Designing a minibinder against a plasmid stabilization protein

The target is a plasmid stabilization protein from Hyphomicrobiales.

Target sequence: MPARVLFSGAARNDLNDIFDWIAAHAGPDRAIAYVRRIERQCLDLQSFPERGTRRDDVRPGLRTIGFERRVTIAFTVRDGAVVVLRILYAGRSLDQAFL

Starting binder: DDDDEDDDLDSVVLLVYARENAYEYFRAVVERQGDDPDELTPENKELFAKINKIMREAFAASDTPEEGMERFYKAVRQ

This is the structural model for those sequences.
């Protein structure tokens, strides 16, 4: 049974913020392309949910992966689903995101 | 169970769809004016931001892409 990939409200807001920033600085077409690649990376987690760096020090069960050196995708596995909790752009603190 | 904090979980598929359609509407408006939608002018940035805000609000109230687009078109006519 394949894992579902779900996004928290915070992760969706993070993605909105990333889109808005890129659209303003590089144009909407580039923002769309970038957000699609982030979405694809998140969806690929369902095939190998055990990948990434374990960050139980921040939150039990938390894992992170990097994307294109600028994004950290923070996720956990719950009841057979991958739950994307945050999508942190360039220099945002993982610790601060989970306070 | 721990699921109560994640009750609003959703897919981002509608988010990307909405952004693509906001961009296409934006392009159509700018091209009708005889301007280049790919130029990063303050005017183009502001126009896209306005269109995208309307699209975001339309999709926030909707459960399907069809509902979202219908609400969007209704809103831009006003």

All structures and outcomes here are computed, and none has been confirmed by experiment.

If D2->E/Y23->F were made in the starting binder, our first baseline, would you expect stronger or weaker binding?

Prediction: Neither; it is comparable, and the baseline stays. Binder F23 lies against target P28, D29 and I32 just as Y23 does, suggesting that the tyrosine hydroxyl adds little. Binder D2 only grazes target R78, and E2 finds no lasting partner.

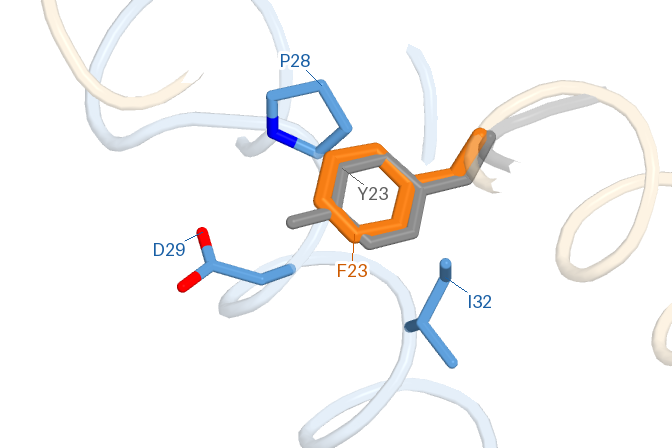
Binder Y23->F beside target P28, D29 and I32, with the old side chain gray, the new one orange and target residues blue. In every panel, a dashed line is a polar contact in that particular model; some don't hold up in repeat predictions, and the text doesn't count them.

Does D8->E/V13->L/F48->A damage binding to the target?

Prediction: It does, severely, and the changes are dropped. In the baseline, binder F48 on helix 2 rests against target F19 and P28, while binder D8 and V13 make only glancing contacts. The variant cannot be placed reliably on the target. Losing the large aromatic ring is the likeliest cause, though this step does not isolate it.

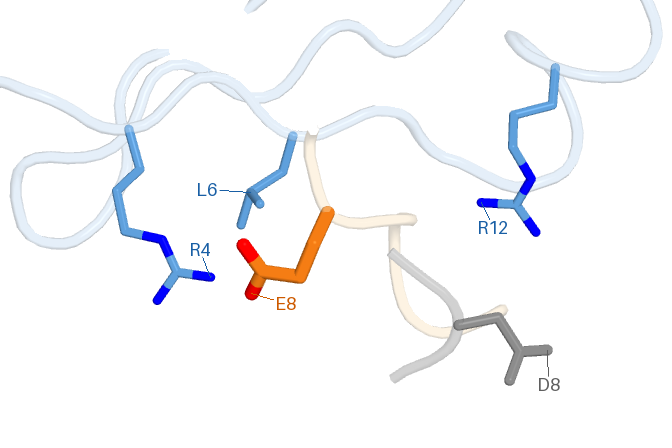
Binder D8->E near target R4, L6 and R12, with the variant overlaid on the baseline pose.

Is binding better after L9->W/L40->S, or not?

Prediction: No, it is worse, so the baseline stands. Binder L9 nestles among target L6, S8 and V83, whereas the bulkier W9 meets target L43 instead. Binder L40, in a loop, covers target A26, a contact that the small, polar serine gives up. Either difference could account for the decline.

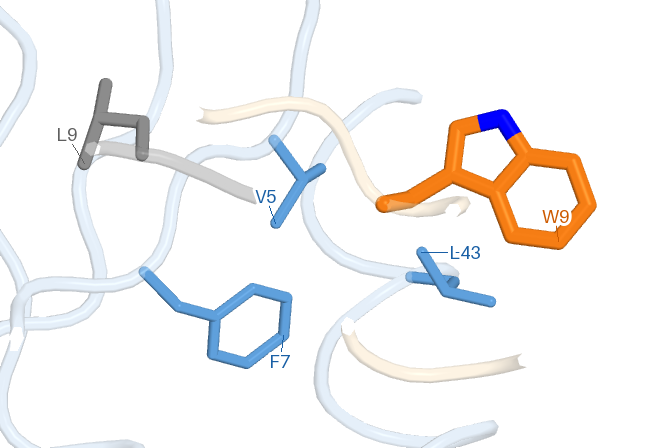
Binder L9->W near target V5, F7 and L43, with the old binder overlaid on the new pose.

Would F48->L/R56->D give a stronger or weaker binder?

Prediction: Much weaker, and neither change is kept. Leucine replaces the binder ring that meets target F19 and P28. Aspartate puts a negative charge where binder R56 forms a salt bridge with target D20. No dependable pose emerges, so poorer packing and charge repulsion are inferences from the old contacts.

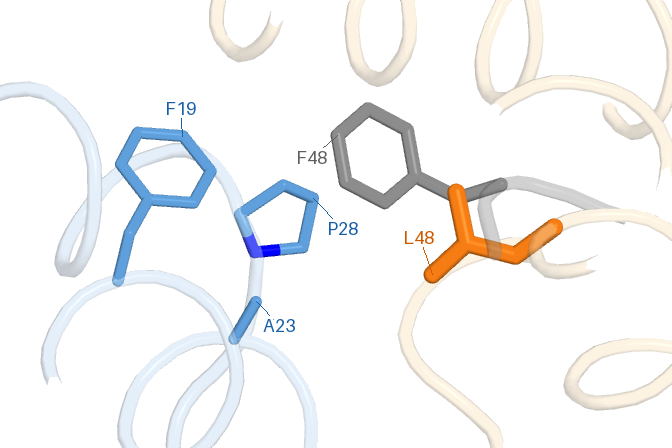
Binder F48->L with target F19, A23 and P28.

Does D7->M/N52->F harm binding?

Prediction: It doesn't; binding improves greatly, and this becomes the baseline. Binder N52 only brushes target F19 and D20, while F52 packs against that F19 ring. Neither aspartate nor methionine at binder position 7 holds a steady contact here.

Elsewhere, binder D8 gains a salt bridge with target R12, and binder R19 trades its hydrogen bond to target N16 for a salt bridge with target E39. The added packing and charge pairs may both help, but neither change can be credited alone.

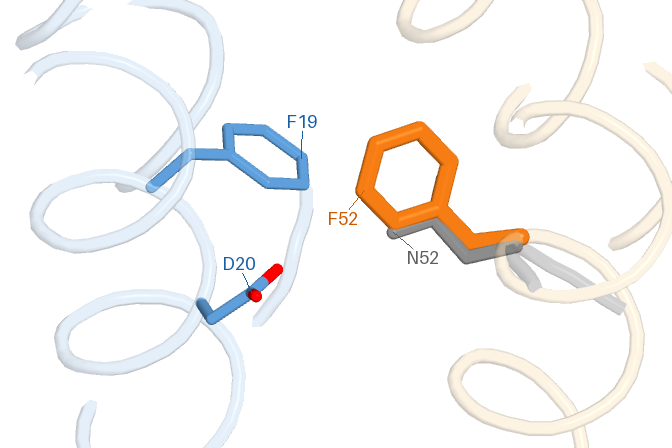
Binder N52->F with target F19 and D20.

Is binding improved by D4->L/R56->S?

Prediction: No, it is far worse, and the baseline is retained. Each change removes a salt bridge, one from binder D4 to target R78 and the other from binder R56 to target D20. The variant has no trustworthy pose. Both steps that replace R56 fare very badly, which suggests that this arginine matters, although each includes another change.

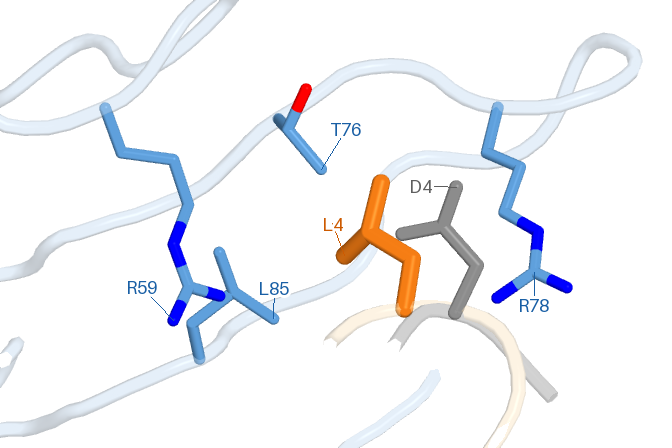
Binder D4->L with target R59, T76, R78 and L85.

With L9->H/D10->S/F48->Y, would you call the binder stronger or weaker?

Prediction: Far weaker, so the changes are discarded. The binder shifts, and its position 9 leaves target L6, S8 and V83 for target F7 and L43, adding a backbone hydrogen bond to target V5. Binder S10 lacks the backbone bond that D10 makes to target F7, and binder D8 loses its backbone bonds to target G9 and R12.

Binder Y48 keeps target F19 and P28 but loses A23. New contacts elsewhere, including a salt bridge from binder R19 to target D20, apparently do not compensate.

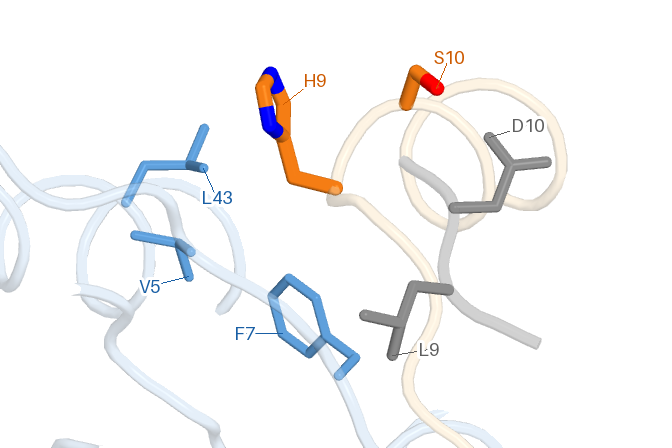
Binder L9->H/D10->S near target V5, F7 and L43, with the old binder overlaid on the new pose.

Does binding suffer with D6->E/V16->Q/F52->N?

Prediction: It doesn't; binding improves, and all three changes enter the baseline. In a shifted pose, binder E6 reaches target L6 and forms a salt bridge with target R78, where the shorter D6 has no stable partner. Binder Q16 packs and hydrogen-bonds with target E39, which V16 hardly reaches.

The restored binder N52 now lies against target F19 and hydrogen-bonds to target D20, so a ring at position 52 seems unnecessary. Binder R19 also regains its bond to target N16. Together these gains plausibly outweigh the bonds binder D8 loses to target G9 and R12.

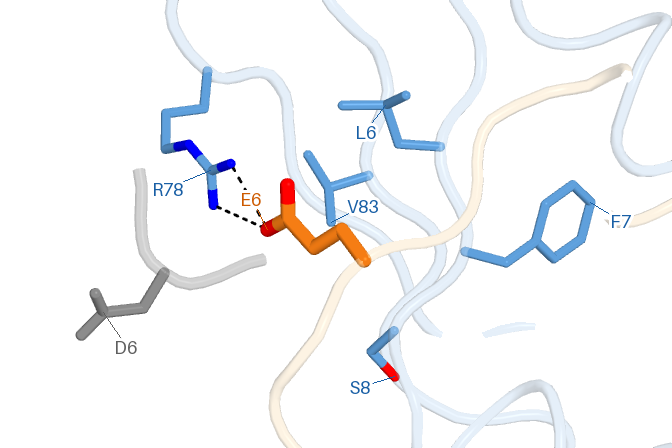
Binder D6->E near target L6, F7, S8, R78 and V83, with the old binder overlaid on the new pose.

Is binding better after E20->Y/K45->R?

Prediction: Not better; it is about the same, and the baseline stays. Binder E20 leans on target I32 and pairs with target R36, while Y20 merely skims I32. Lysine and arginine at binder position 45 both meet target A24. The salt bridge to R36 appears dispensable.

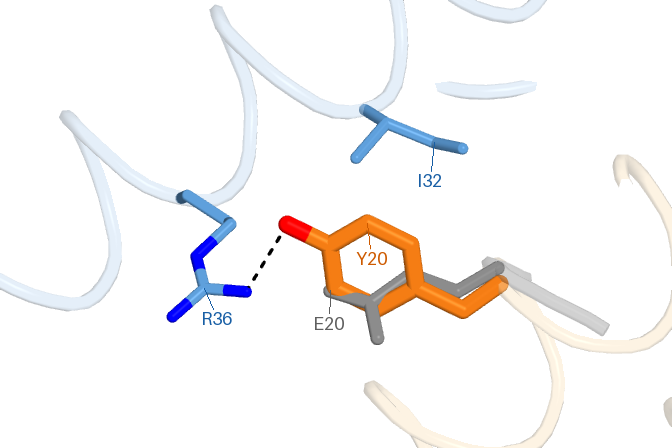
Binder E20->Y with target I32 and R36.

If D2->N/Y23->A were made, would binding be stronger or weaker?

Prediction: Neither, and the changes are not adopted. Binder A23 gives up most of the tyrosine's packing against target P28, D29 and I32. However, binder F26 now meets target P28, binder R27 pairs with target D29, and binder E6 reaches target V83, which may make up the difference. Binder N2 only grazes target G9.

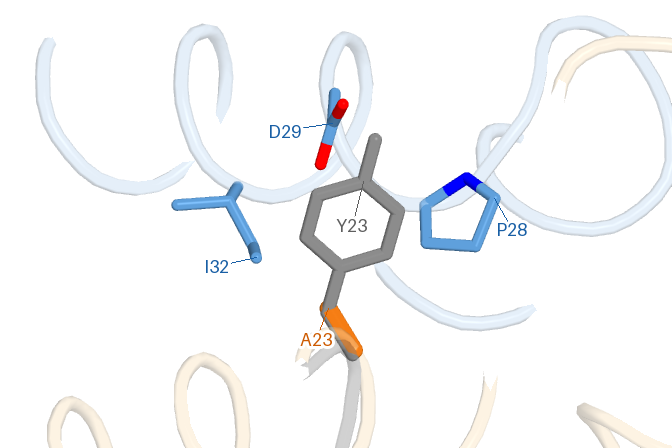
Binder Y23->A with target P28, D29 and I32.

Does M7->N/D8->I/Q16->K damage binding?

Prediction: It does; binding suffers, and the baseline holds. In the current pose, binder M7 makes a backbone hydrogen bond with target F7 and lies against target F7 and R12. N7 loses all of this as the binder shifts, although binder I8 picks up target L6 and S8.

Binder K16 replaces the glutamine's hydrogen bond to target E39 with a salt bridge, but brings its positive charge close to target R36. A neutral amide may be better suited to a site flanked by opposite charges.

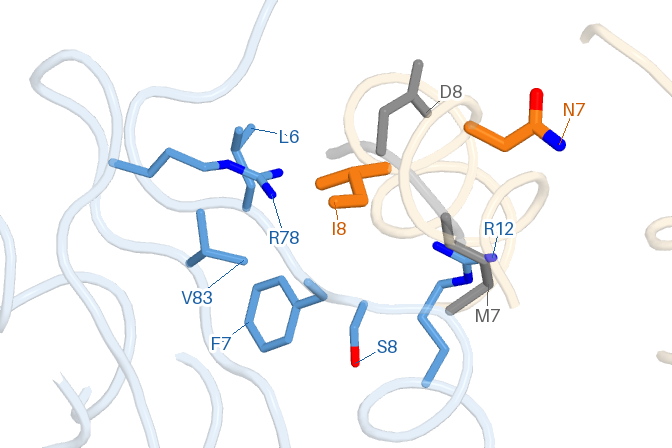
Binder M7->N/D8->I near target L6, F7, S8 and R12, with the old binder overlaid on the new pose.

Is binding any better with L15->M/Y23->A?

Prediction: No, it is essentially unchanged, and the baseline remains. Binder L15 rests on target R12, a contact M15 does not sustain, while binder Q16 gains a hydrogen bond to the backbone of target I32. With the ring at position 23 gone, binder F26 and R27 again engage target P28 and D29, supporting the idea that neighbors can cover for it.

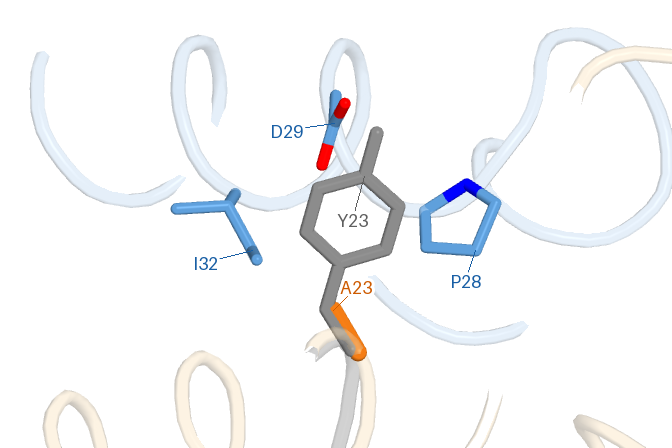
Binder Y23->A beside target P28, D29 and I32.

Would L9->E/A60->M make a stronger or weaker binder?

Prediction: Stronger, and both changes are carried forward. Binder position 9 already sits against target L43 in this baseline, and glutamate keeps that contact. On helix 2, binder M60 reaches target R12, whereas A60 has no steady contact. Methionine's long, flexible side chain suits the nonpolar stem of an arginine, making this the likelier source of the gain, though it is not tested alone.

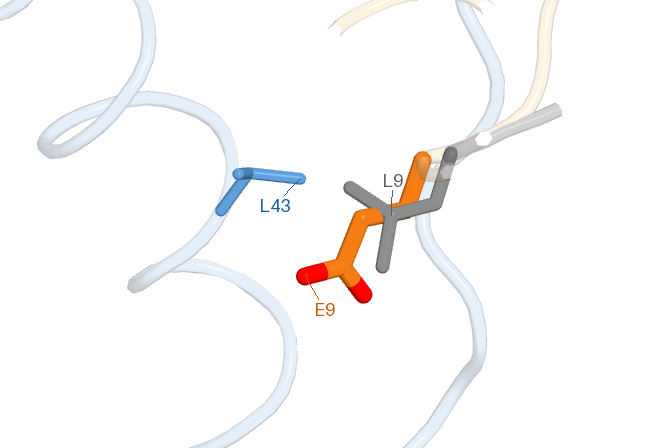
Binder L9->E with target L43.

Does D2->N/D4->N/E20->L hurt binding?

Prediction: It doesn't; binding is stable, and the baseline is kept. Binder positions 2 and 4 have no lasting contacts before or after. Binder L20 still packs against target I32 but cannot form the salt bridge to target R36, again suggesting that this pair contributes little. Binder R19 also loses its hydrogen bond to target N16 without evident cost.

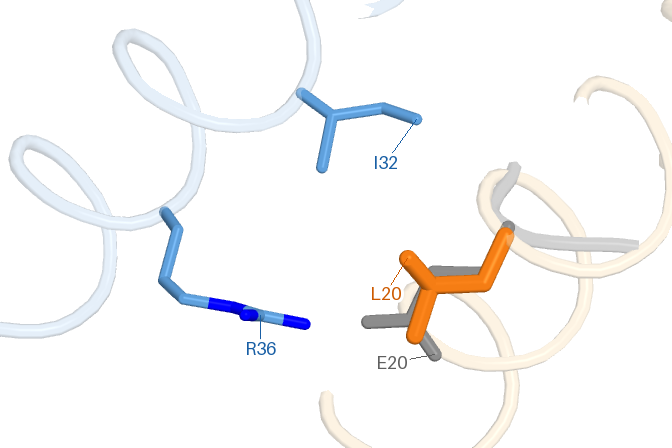
Binder E20->L with target I32 and R36.

Is binding better after L40->V/M60->I, or not?

Prediction: No, it is worse, and the changes are set aside. Binder V40 only brushes target A24 and A26, where L40 packs against A26, and binder I60 loses the methionine's contact with target R12. Both replacements are still hydrophobic but are shorter and branch nearer the backbone, so reach seems to matter at one or both sites.

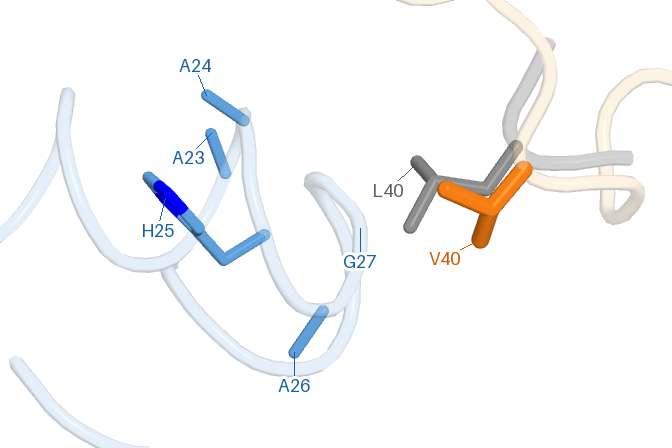
Binder L40->V with target A23, A24, H25, A26 and G27.

If D3->S/K50->R were made, would you expect a stronger or weaker binder?

Prediction: Neither; it is comparable, and the baseline stays. Binder S3 makes a faint contact with target G9, where D3 has no steady partner. Binder position 50 does not engage the target as either lysine or arginine.

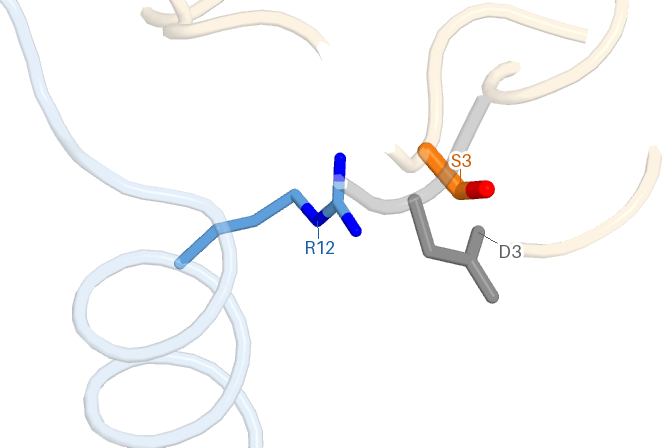
Binder D3->S with target R12.

Does D3->S/D4->N weaken binding?

Prediction: It doesn't; binding holds steady, and the baseline is unchanged. Binder S3 again just skims target G9, and binder N4, like D4, has no persistent contact. These two negative charges seem to matter little in this pose.

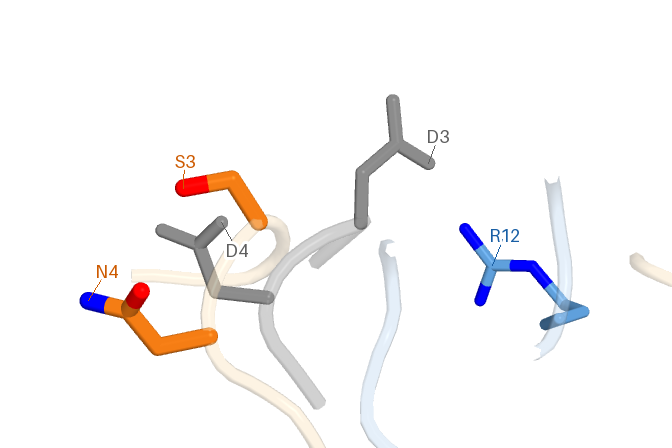
Binder D3->S/D4->N with target R12.

The best design overall carries D6->E/D7->M/L9->E/V16->Q/A60->M. It is predicted to bind far better than the starting binder, and its interface is modelled with confidence.

Final binder: DDDDEEMDEDSVVLLQYARENAYEYFRAVVERQGDDPDELTPENKELFAKINKIMREAFMASDTPEEGMERFYKAVRQ

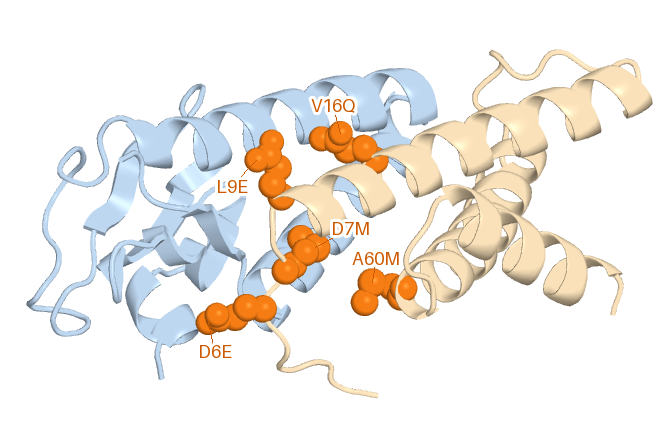
The whole final complex, with the target pale blue, the binder pale orange and side chains that differ from the start as orange spheres.

What does this target want from a binder? Along binder helix 2, the predictions favor phenylalanine at 48 against target F19, A23 and P28, and arginine at 56 engaging target N16 and D20. Binder position 52 can meet target F19 as phenylalanine or asparagine, the latter also bonding to target D20. Hydrophobic side chains with enough reach are favored at binder 40 and 60: leucine for target A26 and methionine for target R12.

In the binder's leading loop and helix 1, the predictions favor E6 paired with target R78, M7 lying against target F7 and R12 with a backbone bond to F7, and Q16 and R19 engaging target E39. Binder positions 2 to 4, 20 and 23 look more forgiving in the final pose.

The predictions argue against shrinking binder F48, removing the positive charge of binder R56, shortening binder L40 or M60, placing lysine at binder 16 near target R36, or losing the backbone pairing with target F7. Each of these lessons is an inference from steps that combine several changes.